# Side-chain swaps in a minibinder against a DUF2384 protein

The surface covered by the binder was a patch of helices and loops on a bacterial DUF2384 domain-containing protein, where nonpolar side chains lay among polar and charged ones. The binder, a 67-residue minibinder, met this patch with its third and fourth helices and its C-terminus.

Target sequence: MLMTMRAPATRYEVGEWPDLRQDATRIRLTPAAVTAMHRLAGEWKLTAEQMQDLLGGVSASTWHAWRNRPPRDLGVDRLTRASLLLGIHTALQAIHSPEIARMWIQLPNSNPIFGGRTPLEAMREGGIPAMVEVRALLDGRRGGL

Starting binder: MEKEFNYINEEELLSLLDIKDKEELRKRIEEIAGNIKEKIRLAEFLHKEFKDDPKGREVLKVVLAQI

Backbone model:
């Protein structure tokens, strides 16, 4: 059946405008989303616990098992988180070299949305709303702020 | 044009590297790189040229905190 046909890219395919209420859509997107999240954790040098928090909670053993056996349906919440994180990654790559992007996400930041926390900690604590704010911030910078 | 910071004054850069007070450093960075695009360019320059220099790494962190 339909798989991720374009390319085995590290990015989530945000241009397809997925309706995550549809079981078929979630099932189709889940393997690529899981792969992308493992790649993102490596690129951002995240601990397992950090990525588990970003995904809304998952045991370490489950997270590691997903490398070879993704779930059939990752669920609306986790797919939404994955989509936001991939959008943030894409925006950072448009602005910064990979090393700077890693540093930025893990350094205390004076922007009011972070309140002195690191962007990573803000997203771990605030979940989807925080990820939306980070994505909006970075998208504004791509647009020539 | 080849690079955004190819004209940076060495004395300006050295002055940043010797500033110990982070508040003063932040203010001086704002004078040199007053908008977000300039701060991004400064961060990439520091990373490229001074990533193995402890003083350069400290300045880079202060710039990134402002981005």
């Amino acid at each position: 059946m339909l798989m991720t046909m374009r390319a085995p890219a590290t990015r989530y395919e945000v241009g397809e405008w997925p309706d995550l209420r549809q079981d078929a859509t979630r099932i189709r997107l889940t393997p690529a989303a899981v792969t992308a999240m493992h790649r993102l954790a490596g690129e951002w040098k995240l601990t397992a616990e950090q990525m588990q928090d970003l995904l809304g909670g998952v045991s370490a053993s489950t997270w590691h098992a997903w490398r070879n056996r993704p779930p059939r349906d990752l669920g609306v919440d986790r797919l939404t988180r994955a989509s936001l994180l991939l959008g943030i990654h894409t925006a950072l790559q448009a602005i910064h070299s990979p090393e700077i992007a890693r540093m930025w996400i893990q350094l205390p930041n004076s922007n009011p949305i972070f309140g002195g926390r690191t962007p990573l900690e803000a997203m771990r604590e605030g979940g989807i709303p925080a990820m939306v704010e980070v994505r909006a911030l970075l998208d504004g910078r791509r647009g020539g702020l | 044009m080849e690079k955004e910071f190819n004209y940076i004054n060495e004395e300006e850069l050295l002055s940043l590297l010797d500033i110990k007070d982070k508040e003063e450093l932040r203010k001086r960075i704002e004078e040199i790189a007053g908008n977000i695009k300039e701060k991004i360019r400064l961060a990439e320059f520091l990373h490229k040229e001074f990533k193995d220099d402890p003083k350069g790494r400290e300045v880079l962190k202060v710039v990134l905190a402002q981005i």

Every structure and binding outcome here came from computation, not measurement. Each step swapped one or more binder residues in the parent sequence, meaning the best design up to that point.

## Step 1: Q66F

Gln66, on helix 4, only grazed the target's Ser110. Against the parent sequence, Q66F was predicted to roughly tie on binding, and it was not kept. Phe66 rested more fully against Ser110, but a ring on this small polar residue apparently added little.

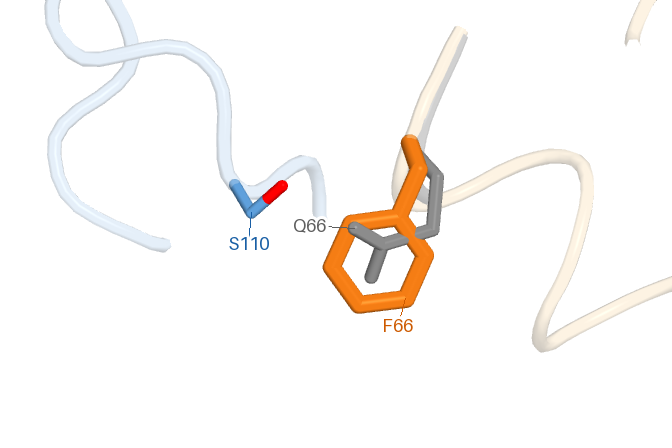
Q66F beside target Ser110, with the old side chain in gray, the new one in orange and the target in blue. Each close-up shows one of several predicted models, with close polar atoms joined by dashes; the description keeps to bonds found in a majority of the models.

## Step 2: L64I

Leu64, on helix 4, lay against target Ile100, Met103 and Leu107. Upon L64I, the complex was predicted to form far more readily, and the variant became the parent sequence. Ile64 kept those partners and also reached target Trp104, while binder Glu44 settled against target Ser97. Isoleucine has the same size as leucine but branches nearer the backbone, so the gain probably came from a better match of shape to this nonpolar cluster.

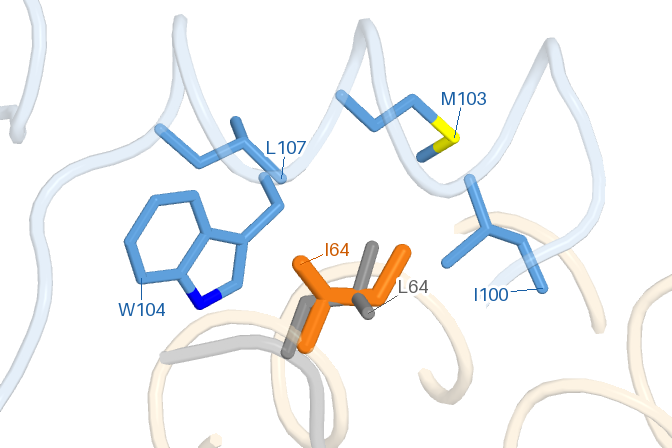
L64I among target Ile100, Met103, Trp104 and Leu107.

## Step 3: E44K

Glu44, on helix 3, hydrogen-bonded to the backbone and side chain of target Ser97 and leaned on that residue and Ile100. For the E44K variant, modelled binding deteriorated, so glutamate stayed. Lys44 merely brushed target Ile95 and Ile100. Its amine cannot accept hydrogen bonds as a carboxylate does, which likely cost the hold on Ser97.

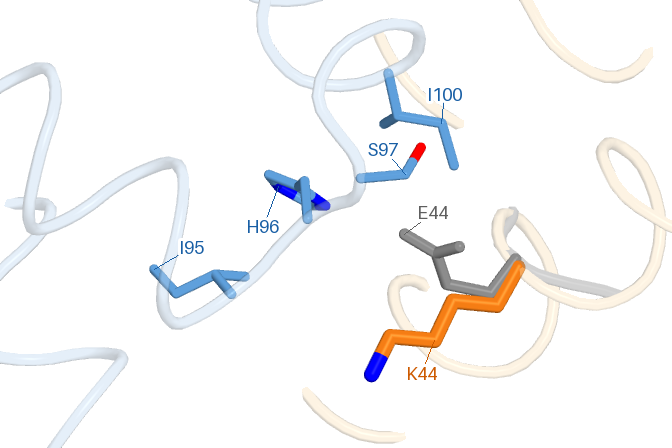
E44K near target Ile95, His96, Ser97 and Ile100.

## Step 4: I36K, I40V and K61E

On helix 3, Ile36 touched target Arg141, and Ile40 touched target Ile95 and His96. Lys61, on helix 4, lay along target Leu107. Against the parent sequence, these swaps lost heavily on predicted binding and were dropped. The variant could not be placed reliably on the target. Repulsion between Lys36 and Arg141 was one possible cause, but no swap was isolated.

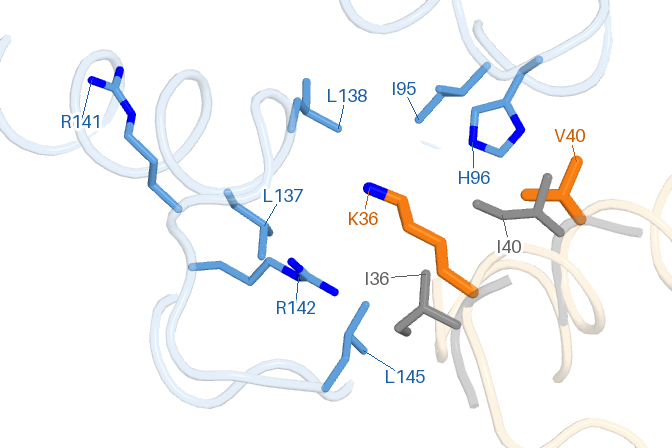
I40V and I36K with nearby target residues, including Ile95, His96 and Arg141.

## Step 5: K51E and I67R

Lys51, in a loop, had no lasting contact with the target. The terminal Ile67 nestled against target His96 and Trp104, and its backbone hydrogen-bonded to target Arg141. Upon K51E and I67R, the complex was expected to form far less readily, and neither was kept. No dependable bound structure emerged. Arginine may have been too long and too positive for a nonpolar contact next to Arg141, though K51E could also have contributed.

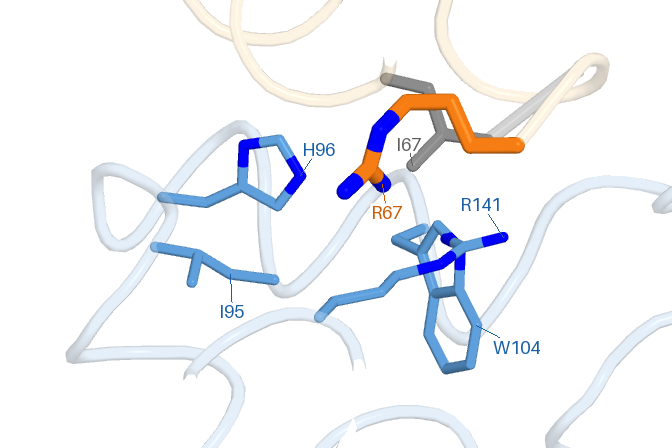
I67R near target Ile95, His96, Trp104 and Arg141.

## Step 6: I36Q, K61M and I67H

Ile36 and Ile67 both met target Arg141, with Ile67 also against target His96 and Trp104, and Lys61 met target Leu107. For this triple variant, computed binding deteriorated sharply, and the parent sequence stood. The variant's position on the target was uncertain. Making both isoleucines more polar plausibly weakened their packing, but their share could not be separated from that of K61M.

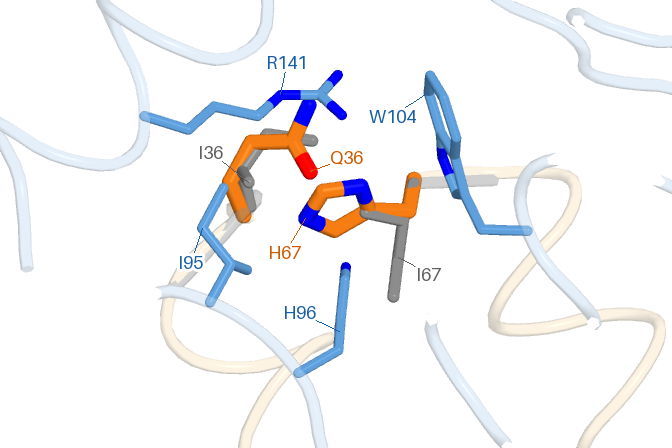
I67H and I36Q, overlaid on the earlier design's pose, near target His96, Trp104 and Arg141.

## Step 7: I36V, K51E and I67A

Ile36 rested on target Arg141 and Ile67 on target His96 and Trp104, while Lys51 had no regular partner. Against the parent sequence, the swaps were predicted to lose by a wide margin and were discarded. Val36 still touched Arg141. Ala67 made backbone hydrogen bonds to target Trp104, Asn109 and Arg141 but gave up the side-chain packing. Glu51 sat near the like-charged target Glu99, with which binder Arg57 gained a salt bridge. Lost packing and charge repulsion may have outweighed the new polar contacts.

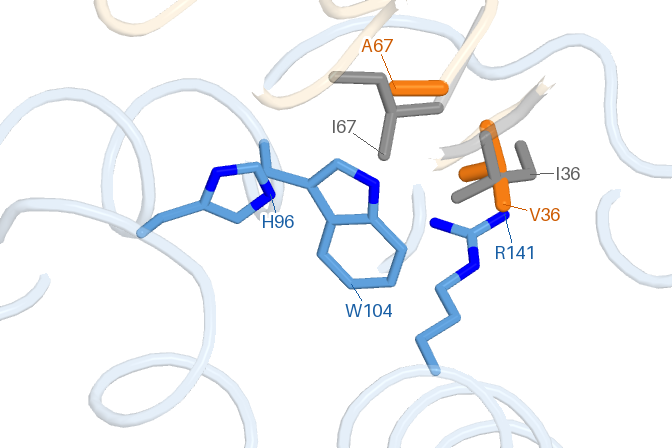
I67A and I36V beside target His96, Trp104 and Arg141.

## Step 8: E44Q, A65H and Q66R

Glu44 hydrogen-bonded to target Ser97. On helix 4, the backbone of Ala65 hydrogen-bonded to target Ser110, which Gln66 skimmed. Upon these swaps, the modelled complex formed far less readily, and none was retained. With no trustworthy placement of the variant, contacts could not explain the loss. Weaker bonding to Ser97 or crowding near Ser110 were both possible.

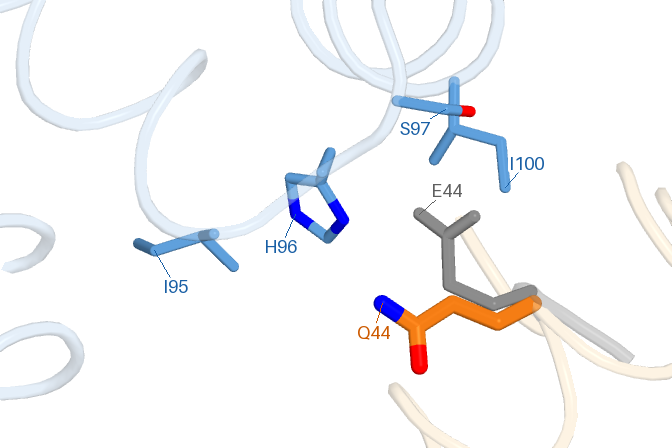
E44Q, overlaid on the earlier design's pose, near target His96, Ser97 and Ile100.

## Step 9: I40S and L60A

Ile40 covered target Ile95 and His96, and Leu60, on helix 4, touched target Met103. For the double variant, predicted binding deteriorated greatly, so it was set aside. Ser40 kept contact with His96 and hydrogen-bonded to it but left Ile95, and Ala60 had no stable partner. Among other shifts, binder Glu44 lost its bond to the backbone of target Ser97. The smaller side chains probably left too much nonpolar surface uncovered.

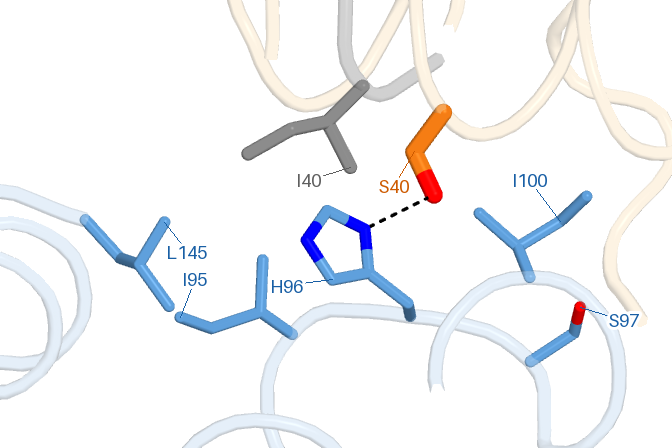
I40S with nearby target residues, including Ile95, His96 and Ser97.

## Step 10: I40L, A65S and I67T

Ile40 sat on target Ile95 and His96, Ala65 bonded through its backbone to target Ser110, and Ile67 sat on target His96 and Trp104. Against the parent sequence, this set lost badly on computed binding and was not adopted. Leu40 scarcely reached its partners, and Thr67 traded its packing for a hydrogen bond to Trp104. Ser65 added a bond to the backbone of target Pro108, while binder Glu44 lost much of its hold on target Ser97 and Ile100. Again, new hydrogen bonds seemed not to repay looser packing.

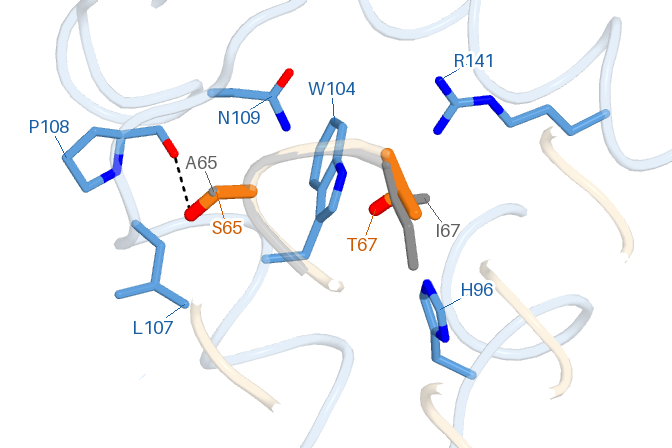
I67T and A65S with nearby target residues, including His96, Trp104 and Pro108.

## Step 11: K51N and I64W

Lys51 made no consistent contact, whereas Ile64 fitted among target Ile100, Met103, Trp104 and Leu107. Upon K51N and I64W, the complex was predicted to form much less readily, and both were dropped. The bound arrangement was unresolved. Tryptophan was probably too bulky for a site that distinguished leucine from isoleucine, although it was not tried alone.

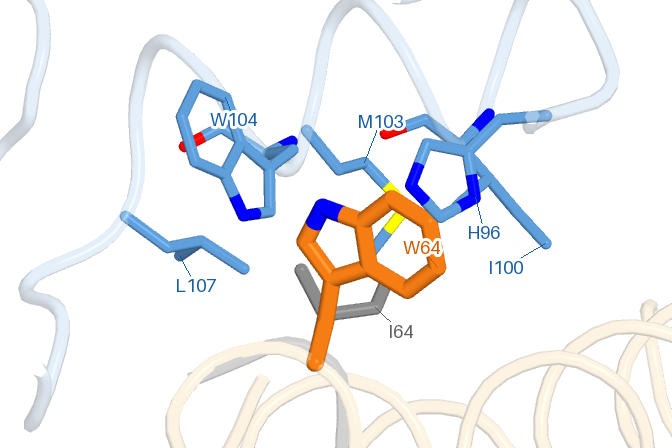
I64W, overlaid on the earlier design's pose, among target Ile100, Met103, Trp104 and Leu107.

## Step 12: K37M, H47Y and L60F

On helix 3, Lys37 touched target Leu145, and His47 touched target Glu99 and Ile100. Leu60 met target Met103. For this variant, binding was expected to deteriorate steeply, and the parent sequence stayed. Met37 kept its contact, and Tyr47 and Phe60 each now lay on both Ile100 and Met103. Binder Ile64 lost those same partners, and binder Lys61 lost target Leu107. The larger rings may have wedged helix 4 away from its seat.

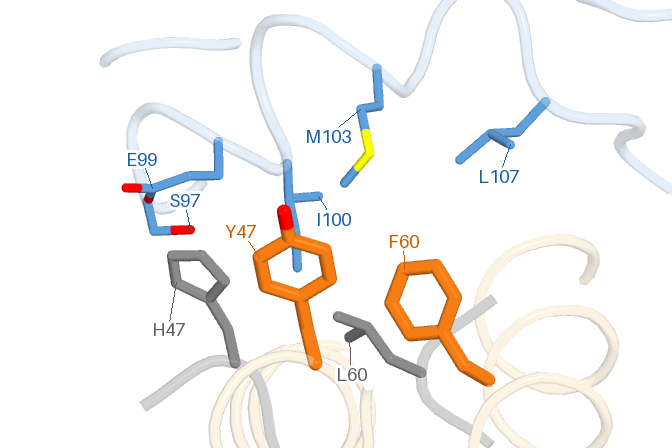
H47Y and L60F near target Glu99, Ile100, Met103 and Leu107.

## Step 13: I36M and K61I

Ile36 lay against target Arg141, and Lys61 against target Leu107. Against the parent sequence, the pair was predicted to lose heavily on binding and was rejected. Met36 and Ile61 kept the same partners, so the contacts did not account for the loss.

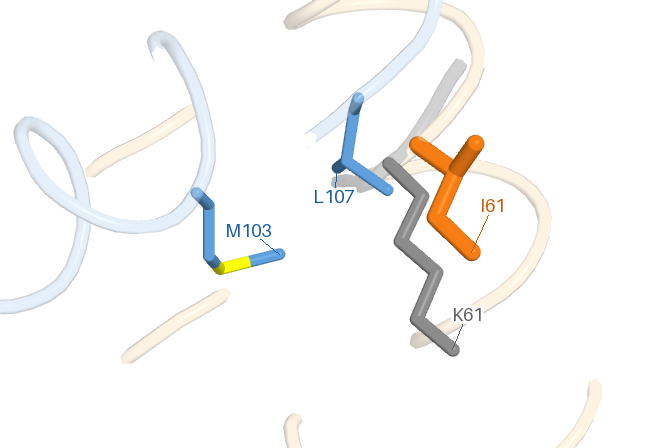
K61I beside target Met103 and Leu107.

## Step 14: A43S and A65S

Ala43, on helix 3, lightly touched target Ile100, and Ala65 held target Ser110 through backbone hydrogen bonds. Upon A43S and A65S, the modelled complex formed more readily, and both entered the parent sequence. The serines made the same contacts as the alanines, while binder Arg57 gained a salt bridge to target Glu99. That bridge may have helped, but neither serine was clearly responsible.

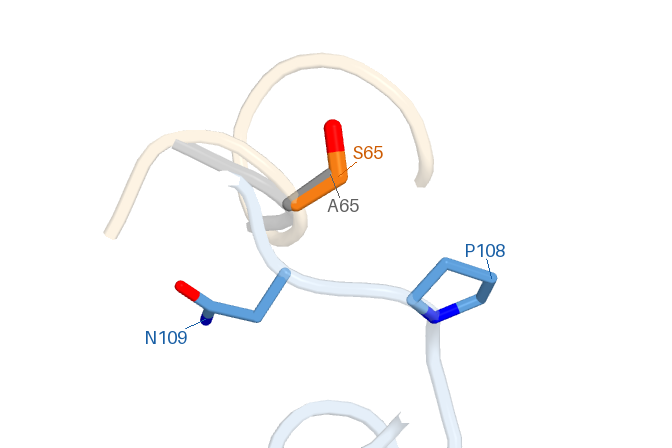
A65S beside target Pro108 and Asn109.

## Step 15: E38Q

Glu38, on helix 3, had no persistent contact with the target. For the E38Q variant, predicted binding stayed about the same, and the swap was not kept. Gln38 found no partner either, suggesting that this charge mattered little to the interface.

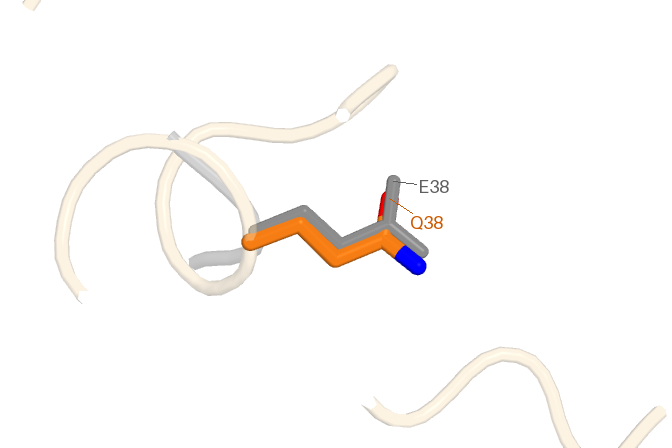
E38Q, with no target residue near enough to be drawn.

## Step 16: H47L, K51G and K55R

His47 rested on target Glu99 and Ile100. Neither Lys51 in the loop nor Lys55 on helix 4 engaged the target steadily. Against the parent sequence, these swaps won on predicted binding, and all were carried forward. Leu47 kept the histidine's partners, and Gly51 and Arg55 gained none. Leucine may have suited the nonpolar Ile100 better, or glycine may have eased the loop, but the credit could not be divided.

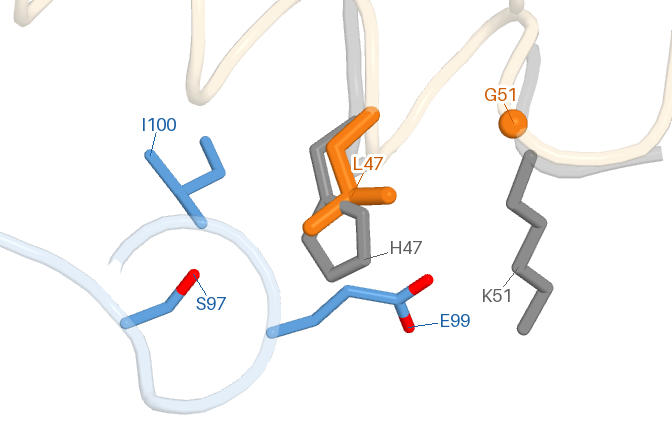
H47L and K51G with target Ser97, Glu99 and Ile100.

## Step 17: N6G and F50Y

Asn6, in a loop, and Phe50, on helix 3, both lacked stable target contacts. Upon N6G and F50Y, the complex was computed to form about as readily, leaving the parent sequence unchanged. Gly6 and Tyr50 likewise stayed off the interface, which probably explained the tie.

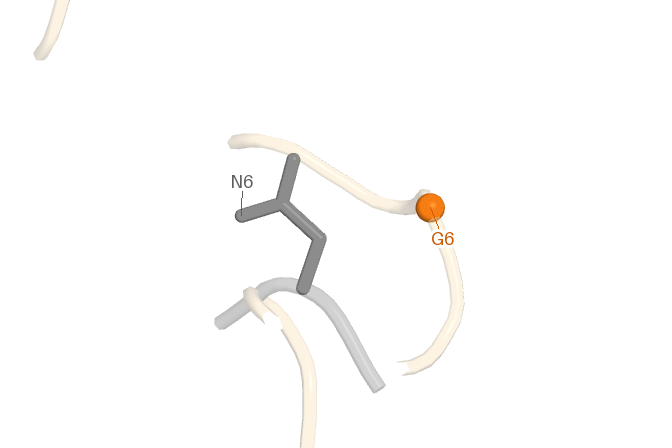
N6G, with the old binder overlaid on the new pose and no target residue near enough to be drawn.

## Step 18: R57W and I67Q

Arg57, on helix 4, formed the salt bridge with target Glu99, and Ile67 lay against target His96 and Trp104. For this variant, modelled binding deteriorated, and neither swap was kept. Trp57 touched target Met103 in place of the bridge. Gln67 hydrogen-bonded to His96 and, through its backbone, to target Trp104 and Arg141, but lost the packing. Either the missing charge pair or the missing nonpolar contact could have caused the decline.

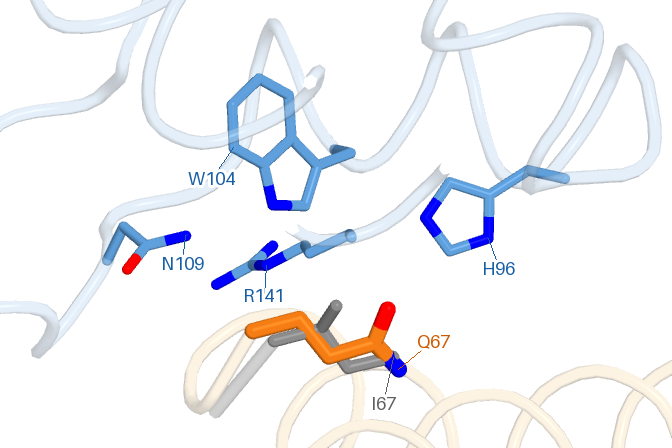
I67Q among target His96, Trp104, Asn109 and Arg141.

## Step 19: K61L

Lys61 ran alongside target Leu107. Against the parent sequence, K61L was predicted to lose on binding, so lysine remained. Leu61 touched the same residue, leaving the loss unexplained by contacts. Lysine may have suited the site by offering a flexible hydrocarbon stem with a tip that could stay in water.

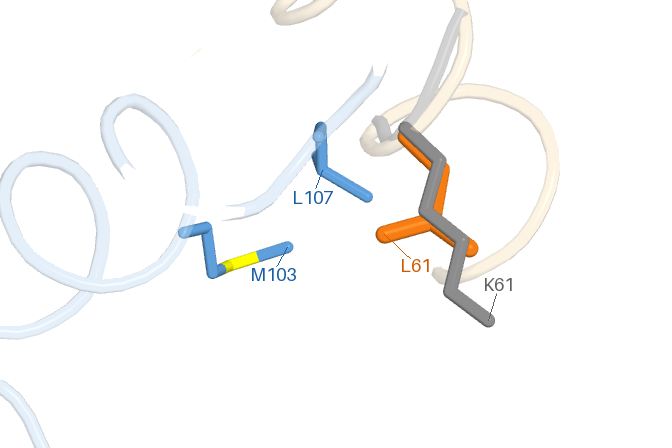
K61L beside target Met103 and Leu107.

## The resulting design

The best design arose in step 16 and carried A43S, H47L, K51G, K55R, L64I and A65S. It was predicted to bind far better than the starting binder, and its interface was modelled with confidence.

Final binder: MEKEFNYINEEELLSLLDIKDKEELRKRIEEIAGNIKEKIRLSEFLLKEFGDDPRGREVLKVVISQI

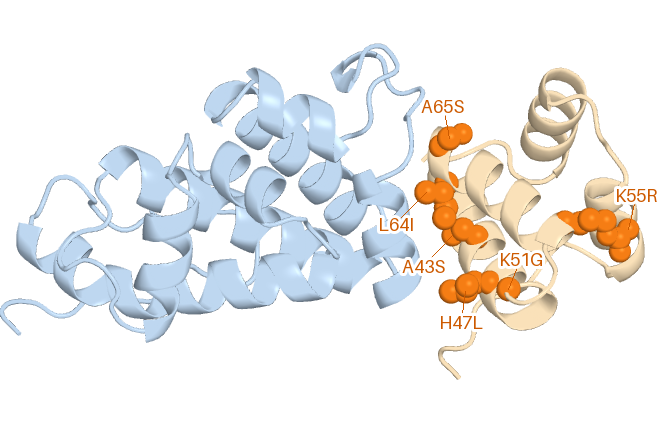
The whole final complex, with the target in pale blue, the binder in pale orange and side chains that differ from the start as orange spheres.

## What the target wanted from a binder

The predictions favored medium-sized aliphatic side chains fitted closely to the target. The clearest case was binder Ile64, set among target Ile100, Met103, Trp104 and Leu107. Around it, the binder placed Ile67 on target His96 and Trp104, Ile40 on target Ile95 and His96, Ile36 on target Arg141, Leu60 on target Met103, and Leu47 on target Glu99 and Ile100. Support for these surrounding choices came only from combined swaps.

Among polar residues, the predictions favored binder Glu44 as a hydrogen-bond acceptor for target Ser97, and binder Lys61 over leucine beside target Leu107. The best design also paired Arg57 with target Glu99 and kept a small residue at position 65, its backbone bonded to target Ser110.

The binder changes to avoid, on these predictions, were lysine at 44 and branched nonpolar residues at 61. Variants also fared poorly when they included aromatic bulk at 60 or 64, alanine at 60, glutamate at 51, or any of the replacements tried for the isoleucines at 36, 40 and 67. Wherever a variant gained hydrogen bonds at the expense of nonpolar packing, its predicted binding fell.